# Reading a nanobody interface on DNA polymerase-3 subunit alpha

The starting design was a 120-residue nanobody directed at DNA polymerase-3 subunit alpha from Arachidicoccus rhizosphaerae, possibly just one domain of it. All structures and binding changes described here were computed, and none was checked by measurement.

Target sequence: MTCLGYLVCIKHTATKKDQRRLHFGNFLDPEGAWLDTVHFPDSAANFPFRGRGFYAFTGIVMEDFGVLTVSVTFMEKVGIKTG

Starting nanobody: QVQLVESGGGLVQAGGSLRLSCAASGSIAGMPSLGWYRQAPGKQREVVATSFASGRTKYADSVKGRFTISRDNDKNTVDLQMNNLKPEDTADYYCRARRYPDYRTPEDYWGQGTQVTVSS

Computed backbone of the complex, before any changes:
Amino acid sequence: MTCLGYLVCIKHTATKKDQRRLHFGNFLDPEGAWLDTVHFPDSAANFPFRGRGFYAFTGIVMEDFGVLTVSVTFMEKVGIKTG
Amino acid sequence: QVQLVESGGGLVQAGGSLRLSCAASGSIAGMPSLGWYRQAPGKQREVVATSFASGRTKYADSVKGRFTISRDNDKNTVDLQMNNLKPEDTADYYCRARRYPDYRTPEDYWGQGTQVTVSS
Repeated sequence: MTCLGYLVCIKHTATKKDQRRLHFGNFLDPEGAWLDTVHFPDSAANFPFRGRGFYAFTGIVMEDFGVLTVSVTFMEKVGIKTG
Repeated sequence: QVQLVESGGGLVQAGGSLRLSCAASGSIAGMPSLGWYRQAPGKQREVVATSFASGRTKYADSVKGRFTISRDNDKNTVDLQMNNLKPEDTADYYCRARRYPDYRTPEDYWGQGTQVTVSS
């Protein structure tokens, strides 16, 4: 599953003794629907959040009582230019 | 492991209010999904409210506008404020936490429940 979304909010396990923290993303898709993501440590390290903005991401869809969560396996911020 | 202990249940008259609390043995900040469920005698367990780590909350239609779920990271609790209670809200109320291990498989943790009785 590949999605486009605007990153609204990031949460993480801030005080865990485990150095490899989980990150949770809250995105709005182009139609304004919420998309929730979970980023396991390897994914968060390989595909870091780079602030608010549009991202394209790919992952495995999980469902919890009508709310979908994407376990992200690839992500990039759309339209980033550095130079 | 996460252990969950519910409290705050009891007997209340219709129209009244009650606040349930679920204390977790581990940090709730790492819980992608924390929720309250209920089961009336002879019925299937149903979701009442869920608080997602993203900040989103969802409520069963039957409780929208009357119940509010909230997290308190200082107390390591997830609470359910129940207002304008009705006899049909009578049930055992259960706290449930869902974690995602390193991969994609969810692990669910359940409390033992707290009884709510709403008299007419």

Numbering runs sequentially along each chain, without an antibody scheme.

The nanobody sat across a largely β-stranded surface. Target Asp64 took a hydrogen bond from CDR1 Ser33 and a salt bridge from CDR3 Arg96. Target Asp36 made the same kinds of bond with CDR2 Ser54 and Arg56. Nonpolar contacts included framework Val47 on target Phe65, CDR3 Tyr100 on target Phe40 and Met62, and CDR3 Arg104 on target Ile60.

Every swap was in the nanobody, and each variant was built on and compared with the reference, the best design up to that point.

## 1. Tyr100Asn

Tyr100Asn left predicted affinity about the same and was not kept. The small amide gave up the ring's packing on target Phe40 and Met62 but hydrogen-bonded to target Ser71. Neighbouring CDR3 contacts also rearranged, so gains and losses may have cancelled.

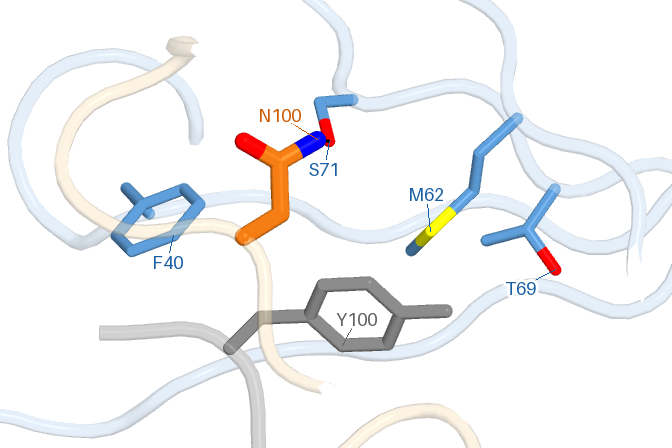
Tyr100Asn near target Phe40, Met62 and Ser71, with the old side chain gray, the new one orange and target residues blue. In every panel, a dashed line is a polar contact in that particular model; only those that persist from model to model count as bonds in the text.

## 2. Ser33Thr + Arg104Tyr

Ser33Thr + Arg104Tyr was predicted to weaken binding and was dropped. Ser33 had hydrogen-bonded to target Asp64, and Arg104 had leaned on target Ile60. The variant had no reliable placement, so neither new side chain could be assessed.

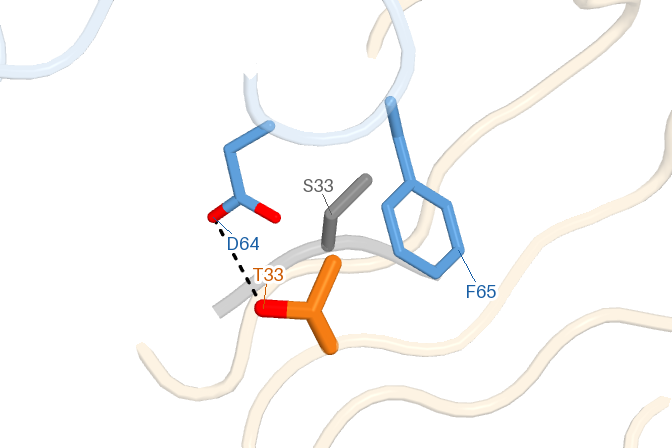
Ser33Thr beside target Asp64 and Phe65.

## 3. Ser33Thr + Pro106Ser

With Ser33Thr + Pro106Ser, predicted affinity fell, and the reference stood. The binding geometry was again uncertain. CDR3 Pro106 had made no steady target contact, which cast suspicion on the recurring Ser33Thr, although losing proline could also have loosened the loop.

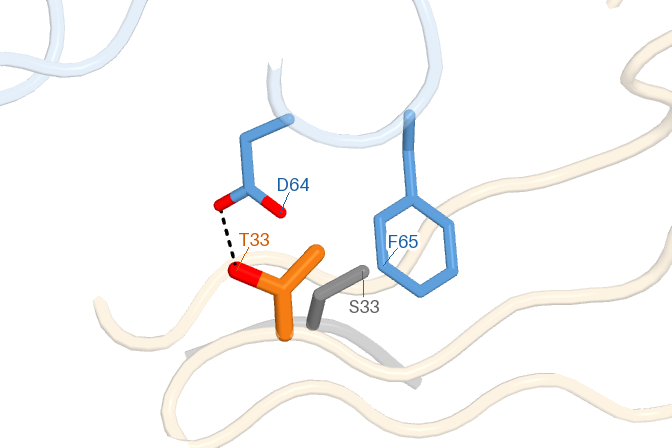
Ser33Thr with target Asp64 and Phe65 nearby.

## 4. Ser33Ile

Ser33Ile came out behind in the prediction and was discarded. No dependable pose emerged, but this swap stood alone. Isoleucine cannot replace serine's hydrogen bond to target Asp64, and its branched bulk may have crowded the site.

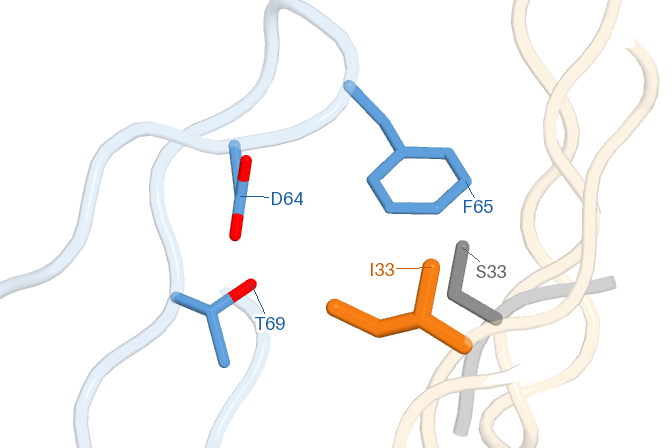
Ser33Ile among target Asp64, Phe65 and Thr69.

## 5. Ser54Pro + Tyr100Gln

Ser54Pro + Tyr100Gln was predicted to be damaging and was set aside. The complex could not be modelled with confidence. Proline lacks the hydroxyl that had bonded to target Asp36, and glutamine lacks the ring that had covered target Phe40 and Met62; either loss could have mattered.

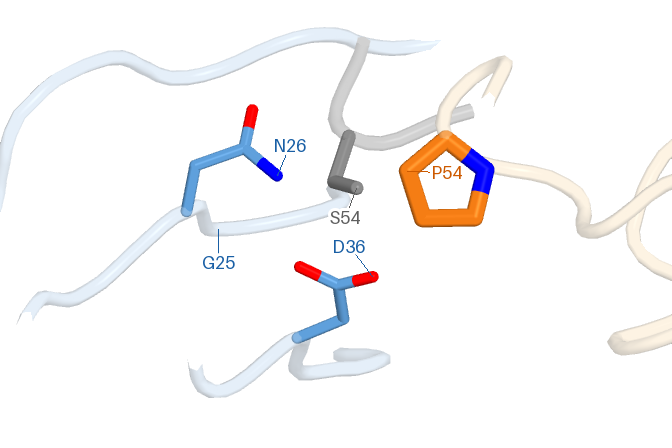
Ser54Pro near target Gly25, Asn26 and Asp36.

## 6. Ala29Ser + Gly30Phe

Ala29Ser + Gly30Phe was predicted to be tolerated, leaving the reference in place. Both original CDR1 residues had only grazed target Thr13 and Phe24. Ser29 stayed peripheral, while Phe30 reached target Arg20, Leu22 and Pro41. Binder Ser54 lost its packing on target Asp36, perhaps offsetting that gain.

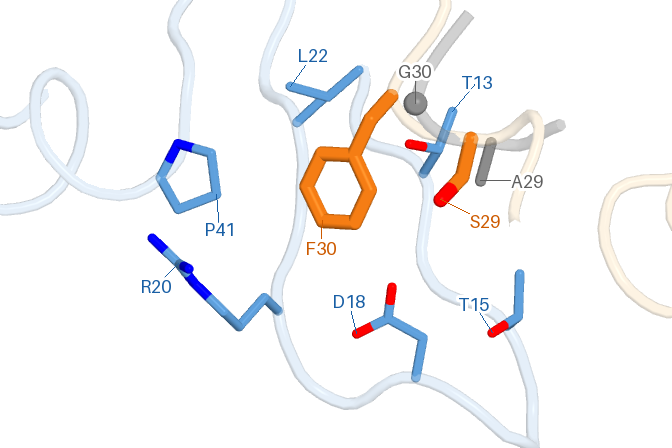
Ala29Ser + Gly30Phe near target Thr13, Arg20, Leu22 and Pro41, with the old binder laid onto the new pose.

## 7. Pro32Glu + Arg104His

Predicted affinity held steady with Pro32Glu + Arg104His, which was not adopted. CDR1 Pro32 had lacked a consistent partner, whereas Glu32 hydrogen-bonded to target Thr69. His104 took over arginine's contact with target Ile60. The new bond may only have repaid the cost of drawing a carboxylate out of water.

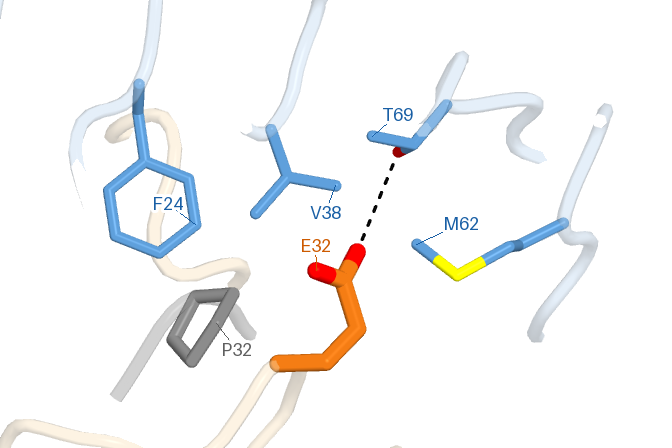
Pro32Glu among target Phe24, Val38, Met62 and Thr69.

## 8. Arg104Ile

Arg104Ile came out level in the prediction, so the reference stayed. Isoleucine rested on target Ile60 as arginine had, suggesting that this contact used arginine's hydrocarbon stem and did not need its charge.

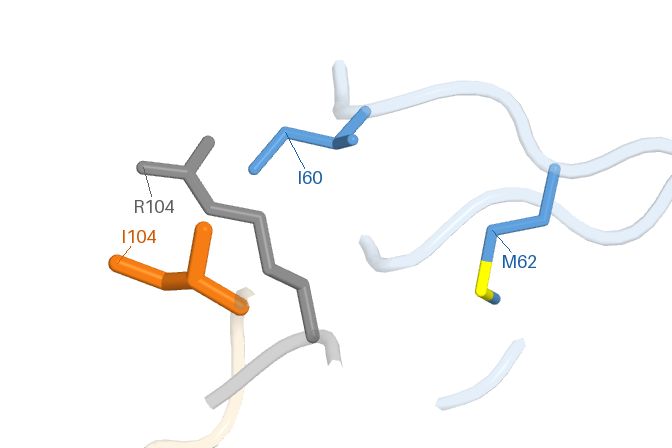
Arg104Ile beside target Ile60 and Met62.

## 9. Ser54Thr + Tyr103Pro

Ser54Thr + Tyr103Pro was predicted to strengthen binding and became the reference. Thr54 kept serine's hydrogen bond and packing with target Asp36, adding contact with target Phe24 and a backbone hydrogen bond to target Asn26. CDR3 position 103 only brushed the target before and after. Threonine's methyl may have improved the fit, or proline may have stiffened the loop; their shares were not separable.

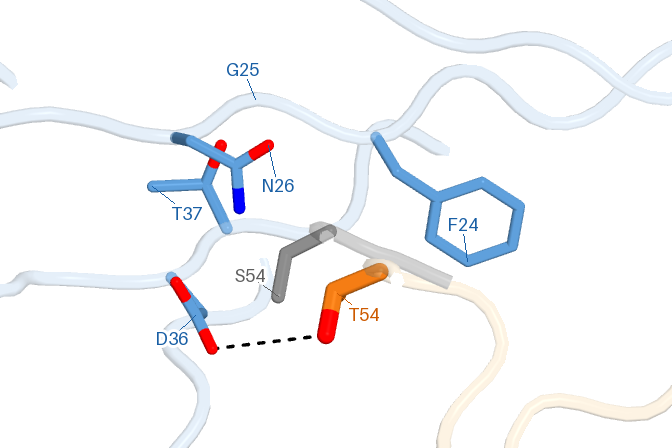
Ser54Thr among target Phe24, Asn26 and Asp36.

## 10. Ser27Asp + Ser33Ala

Predicted affinity fell sharply with Ser27Asp + Ser33Ala, and the pair was dropped. No trustworthy pose was found. CDR1 Ser27 had had no regular partner, while alanine removed the Ser33 hydroxyl that bonded to target Asp64. Alongside the threonine and isoleucine variants, this suggested that position 33 needed both a hydroxyl and little bulk, although Asp27 may have contributed.

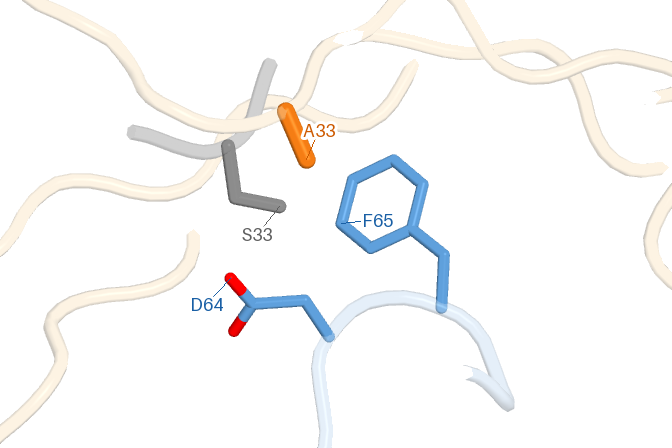
Ser33Ala next to target Asp64 and Phe65.

## 11. Arg56Phe

Arg56Phe was predicted to be damaging and was not retained. Phenylalanine still lay against target Trp34 but could not form the salt bridge to target Asp36. The pose shifted, and binder Thr54 lost Asp36 too. New packing elsewhere apparently did not make up for leaving that carboxylate without these partners.

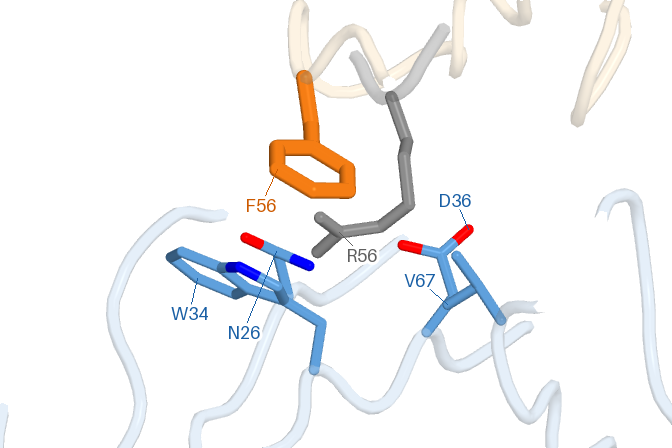
Arg56Phe near target Trp34 and Asp36.

## 12. Tyr100Phe + Arg104Tyr

Tyr100Phe + Arg104Tyr came out ahead in the prediction and was carried forward. In the reference, Tyr100 had packed only on target Met62; Phe100 also reached Phe40, Ile60 and Ser71. Shedding the hydroxyl may have let the ring settle into this mostly nonpolar patch. Position 104 moved from target Ile60 to Thr73, and framework Tyr37 gained a hydrogen bond to target Asp64 as binder Arg98 lost its salt bridge there. Neither swap could be credited alone.

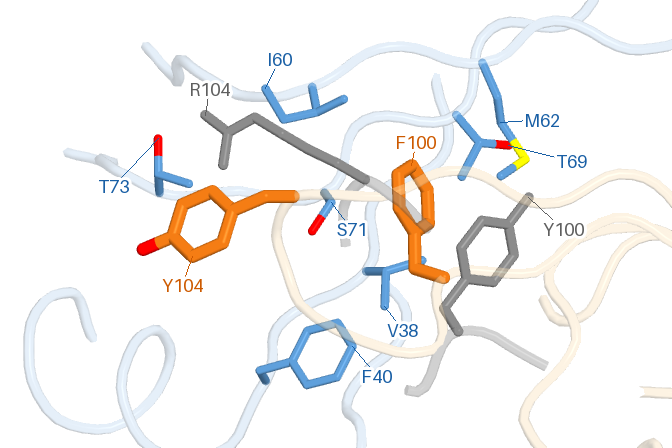
Tyr100Phe + Arg104Tyr against target Phe40, Ile60, Met62, Ser71 and Thr73.

## 13. Asp102Glu

Asp102Glu was predicted to weaken binding greatly and was discarded. Both acids merely skimmed target Phe40 from CDR3, and the only contact lost was binder Pro32 on target Thr69. The contacts did not explain so large a drop.

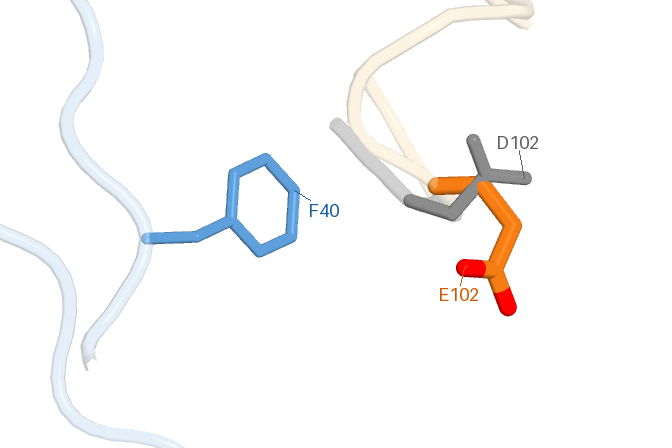
Asp102Glu near target Phe40.

## 14. Ala29Tyr + Pro106Met

The prediction barely moved for Ala29Tyr + Pro106Met, so the reference remained. Tyr29 turned a glancing contact into packing on target Thr13 and Ala14. Met106 kept proline's contact with target Met62 but lost Ile60, and target Asp64 traded binder Tyr37 for Arg98. Again, a ring at the CDR1 edge came with no net predicted gain.

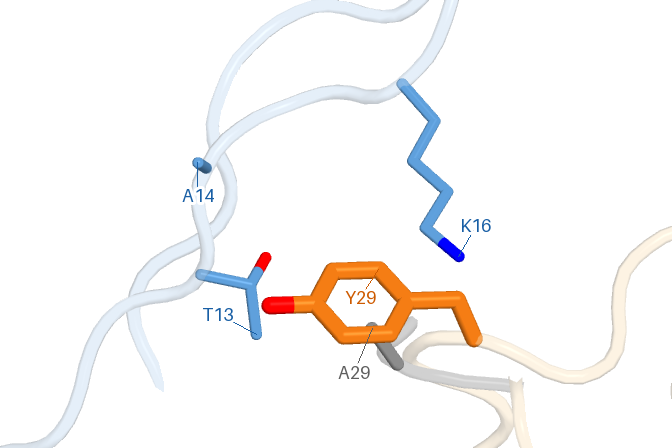
Ala29Tyr beside target Thr13 and Ala14.

## 15. Pro101Lys

Predicted affinity rose with Pro101Lys, which became the reference. CDR3 Pro101 had grazed target Arg20 and Phe40; lysine grazed only Phe40, and binder Pro106 lost its packing on target Met62. No new contact accounted for the gain, though greater loop freedom or added charge might have.

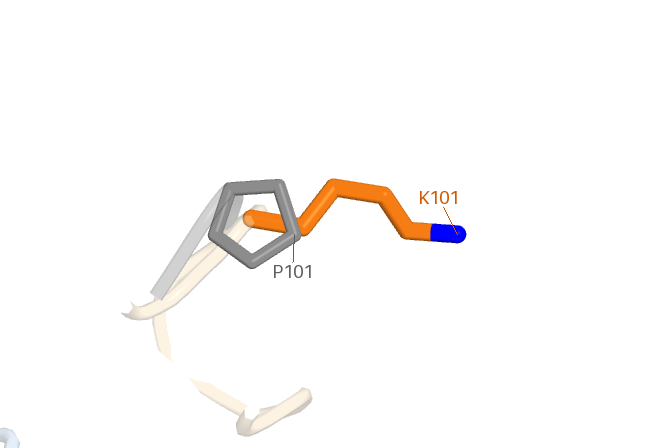
Pro101Lys, with no target residue close enough to be drawn.

## 16. Thr50Leu + Arg98Ile

Thr50Leu + Arg98Ile came out behind in the prediction and was dropped. CDR2 Leu50 kept threonine's contact with target Phe65 and also pressed on Asp64. CDR3 Ile98 preserved packing on target Met62 and Asp64 but lost arginine's hydrogen bond to the Glu63 backbone. Both swaps put hydrocarbon beside an acid, a plausible penalty.

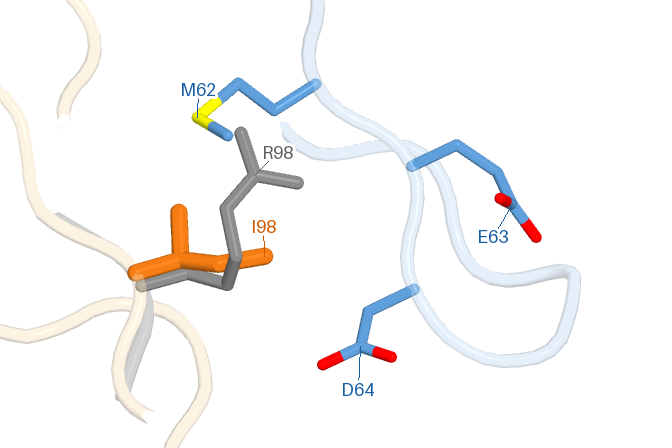
Arg98Ile against target Met62, Glu63 and Asp64.

## 17. Arg96Lys + Tyr104Phe

Arg96Lys + Tyr104Phe lowered predicted affinity and was not kept. Lys96 retained the salt bridge to target Asp64, while Phe104 stayed on target Thr73 and added Ile60. The contacts showed no obvious loss, although arginine's broader hydrogen-bonding group or tyrosine's hydroxyl may have mattered.

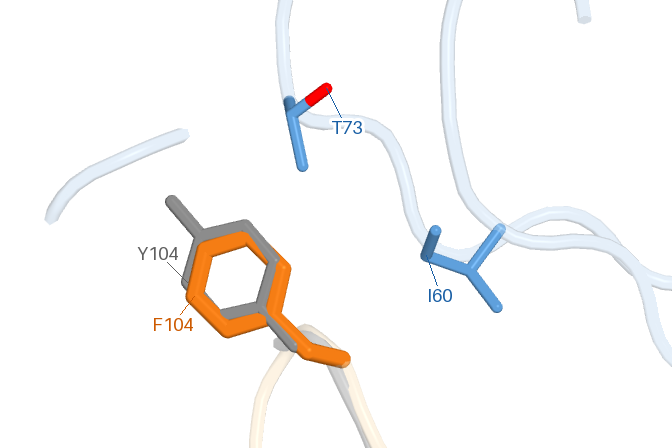
Tyr104Phe beside target Ile60 and Thr73.

## 18. Tyr59Met + Arg99Tyr

Tyr59Met + Arg99Tyr was predicted to be tolerated but did not displace the reference. Before and after, CDR2 position 59 only skirted target Phe65, and CDR3 position 99 target Met62, which probably explained the indifference.

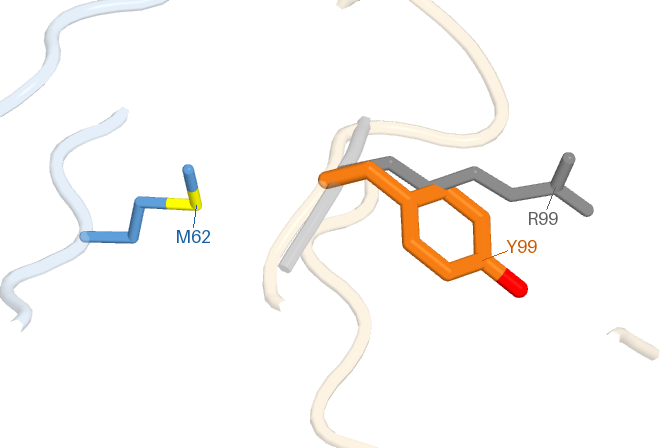
Arg99Tyr near target Met62.

## The resulting design

The best design was variant 15, carrying Ser54Thr + Tyr100Phe + Pro101Lys + Tyr103Pro + Arg104Tyr. It came out far ahead of the start in the prediction, with moderate confidence in its interface.

Final nanobody: QVQLVESGGGLVQAGGSLRLSCAASGSIAGMPSLGWYRQAPGKQREVVATSFATGRTKYADSVKGRFTISRDNDKNTVDLQMNNLKPEDTADYYCRARRFKDPYTPEDYWGQGTQVTVSS

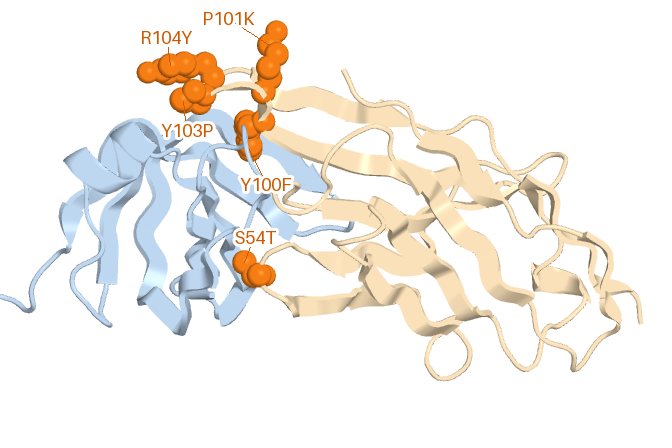
The final complex, target pale blue and nanobody pale orange, with side chains that differ from the start as orange spheres.

## What the predictions favored

The predictions favored polar partners for two target acids. Asp64 was served by a small hydroxyl at binder position 33, along with Tyr37 and Arg96, while binder Arg98 bonded to the neighbouring Glu63 backbone. Target Asp36 was best met by Arg56, which also packed on target Trp34, with threonine at 54 alongside.

The target patch of Val38, Phe40, Ile60 and Met62 suited a nonpolar ring at binder position 100, accompanied by Pro103 and Tyr104, though these all arrived in paired swaps. Binder Val47, Thr50 and Phe52 covered target Phe65 and Val67. Lysine at 101 and aspartate at 102 were preferred for reasons the contacts did not reveal.

Variants that replaced Ser33, put hydrocarbon at 56 or 98, or lengthened Asp102 all lost predicted affinity, and extra bulk at 29 or 30 brought no evident benefit. The predictions favored keeping both acids paired and fitting nonpolar side chains to the nonpolar patch.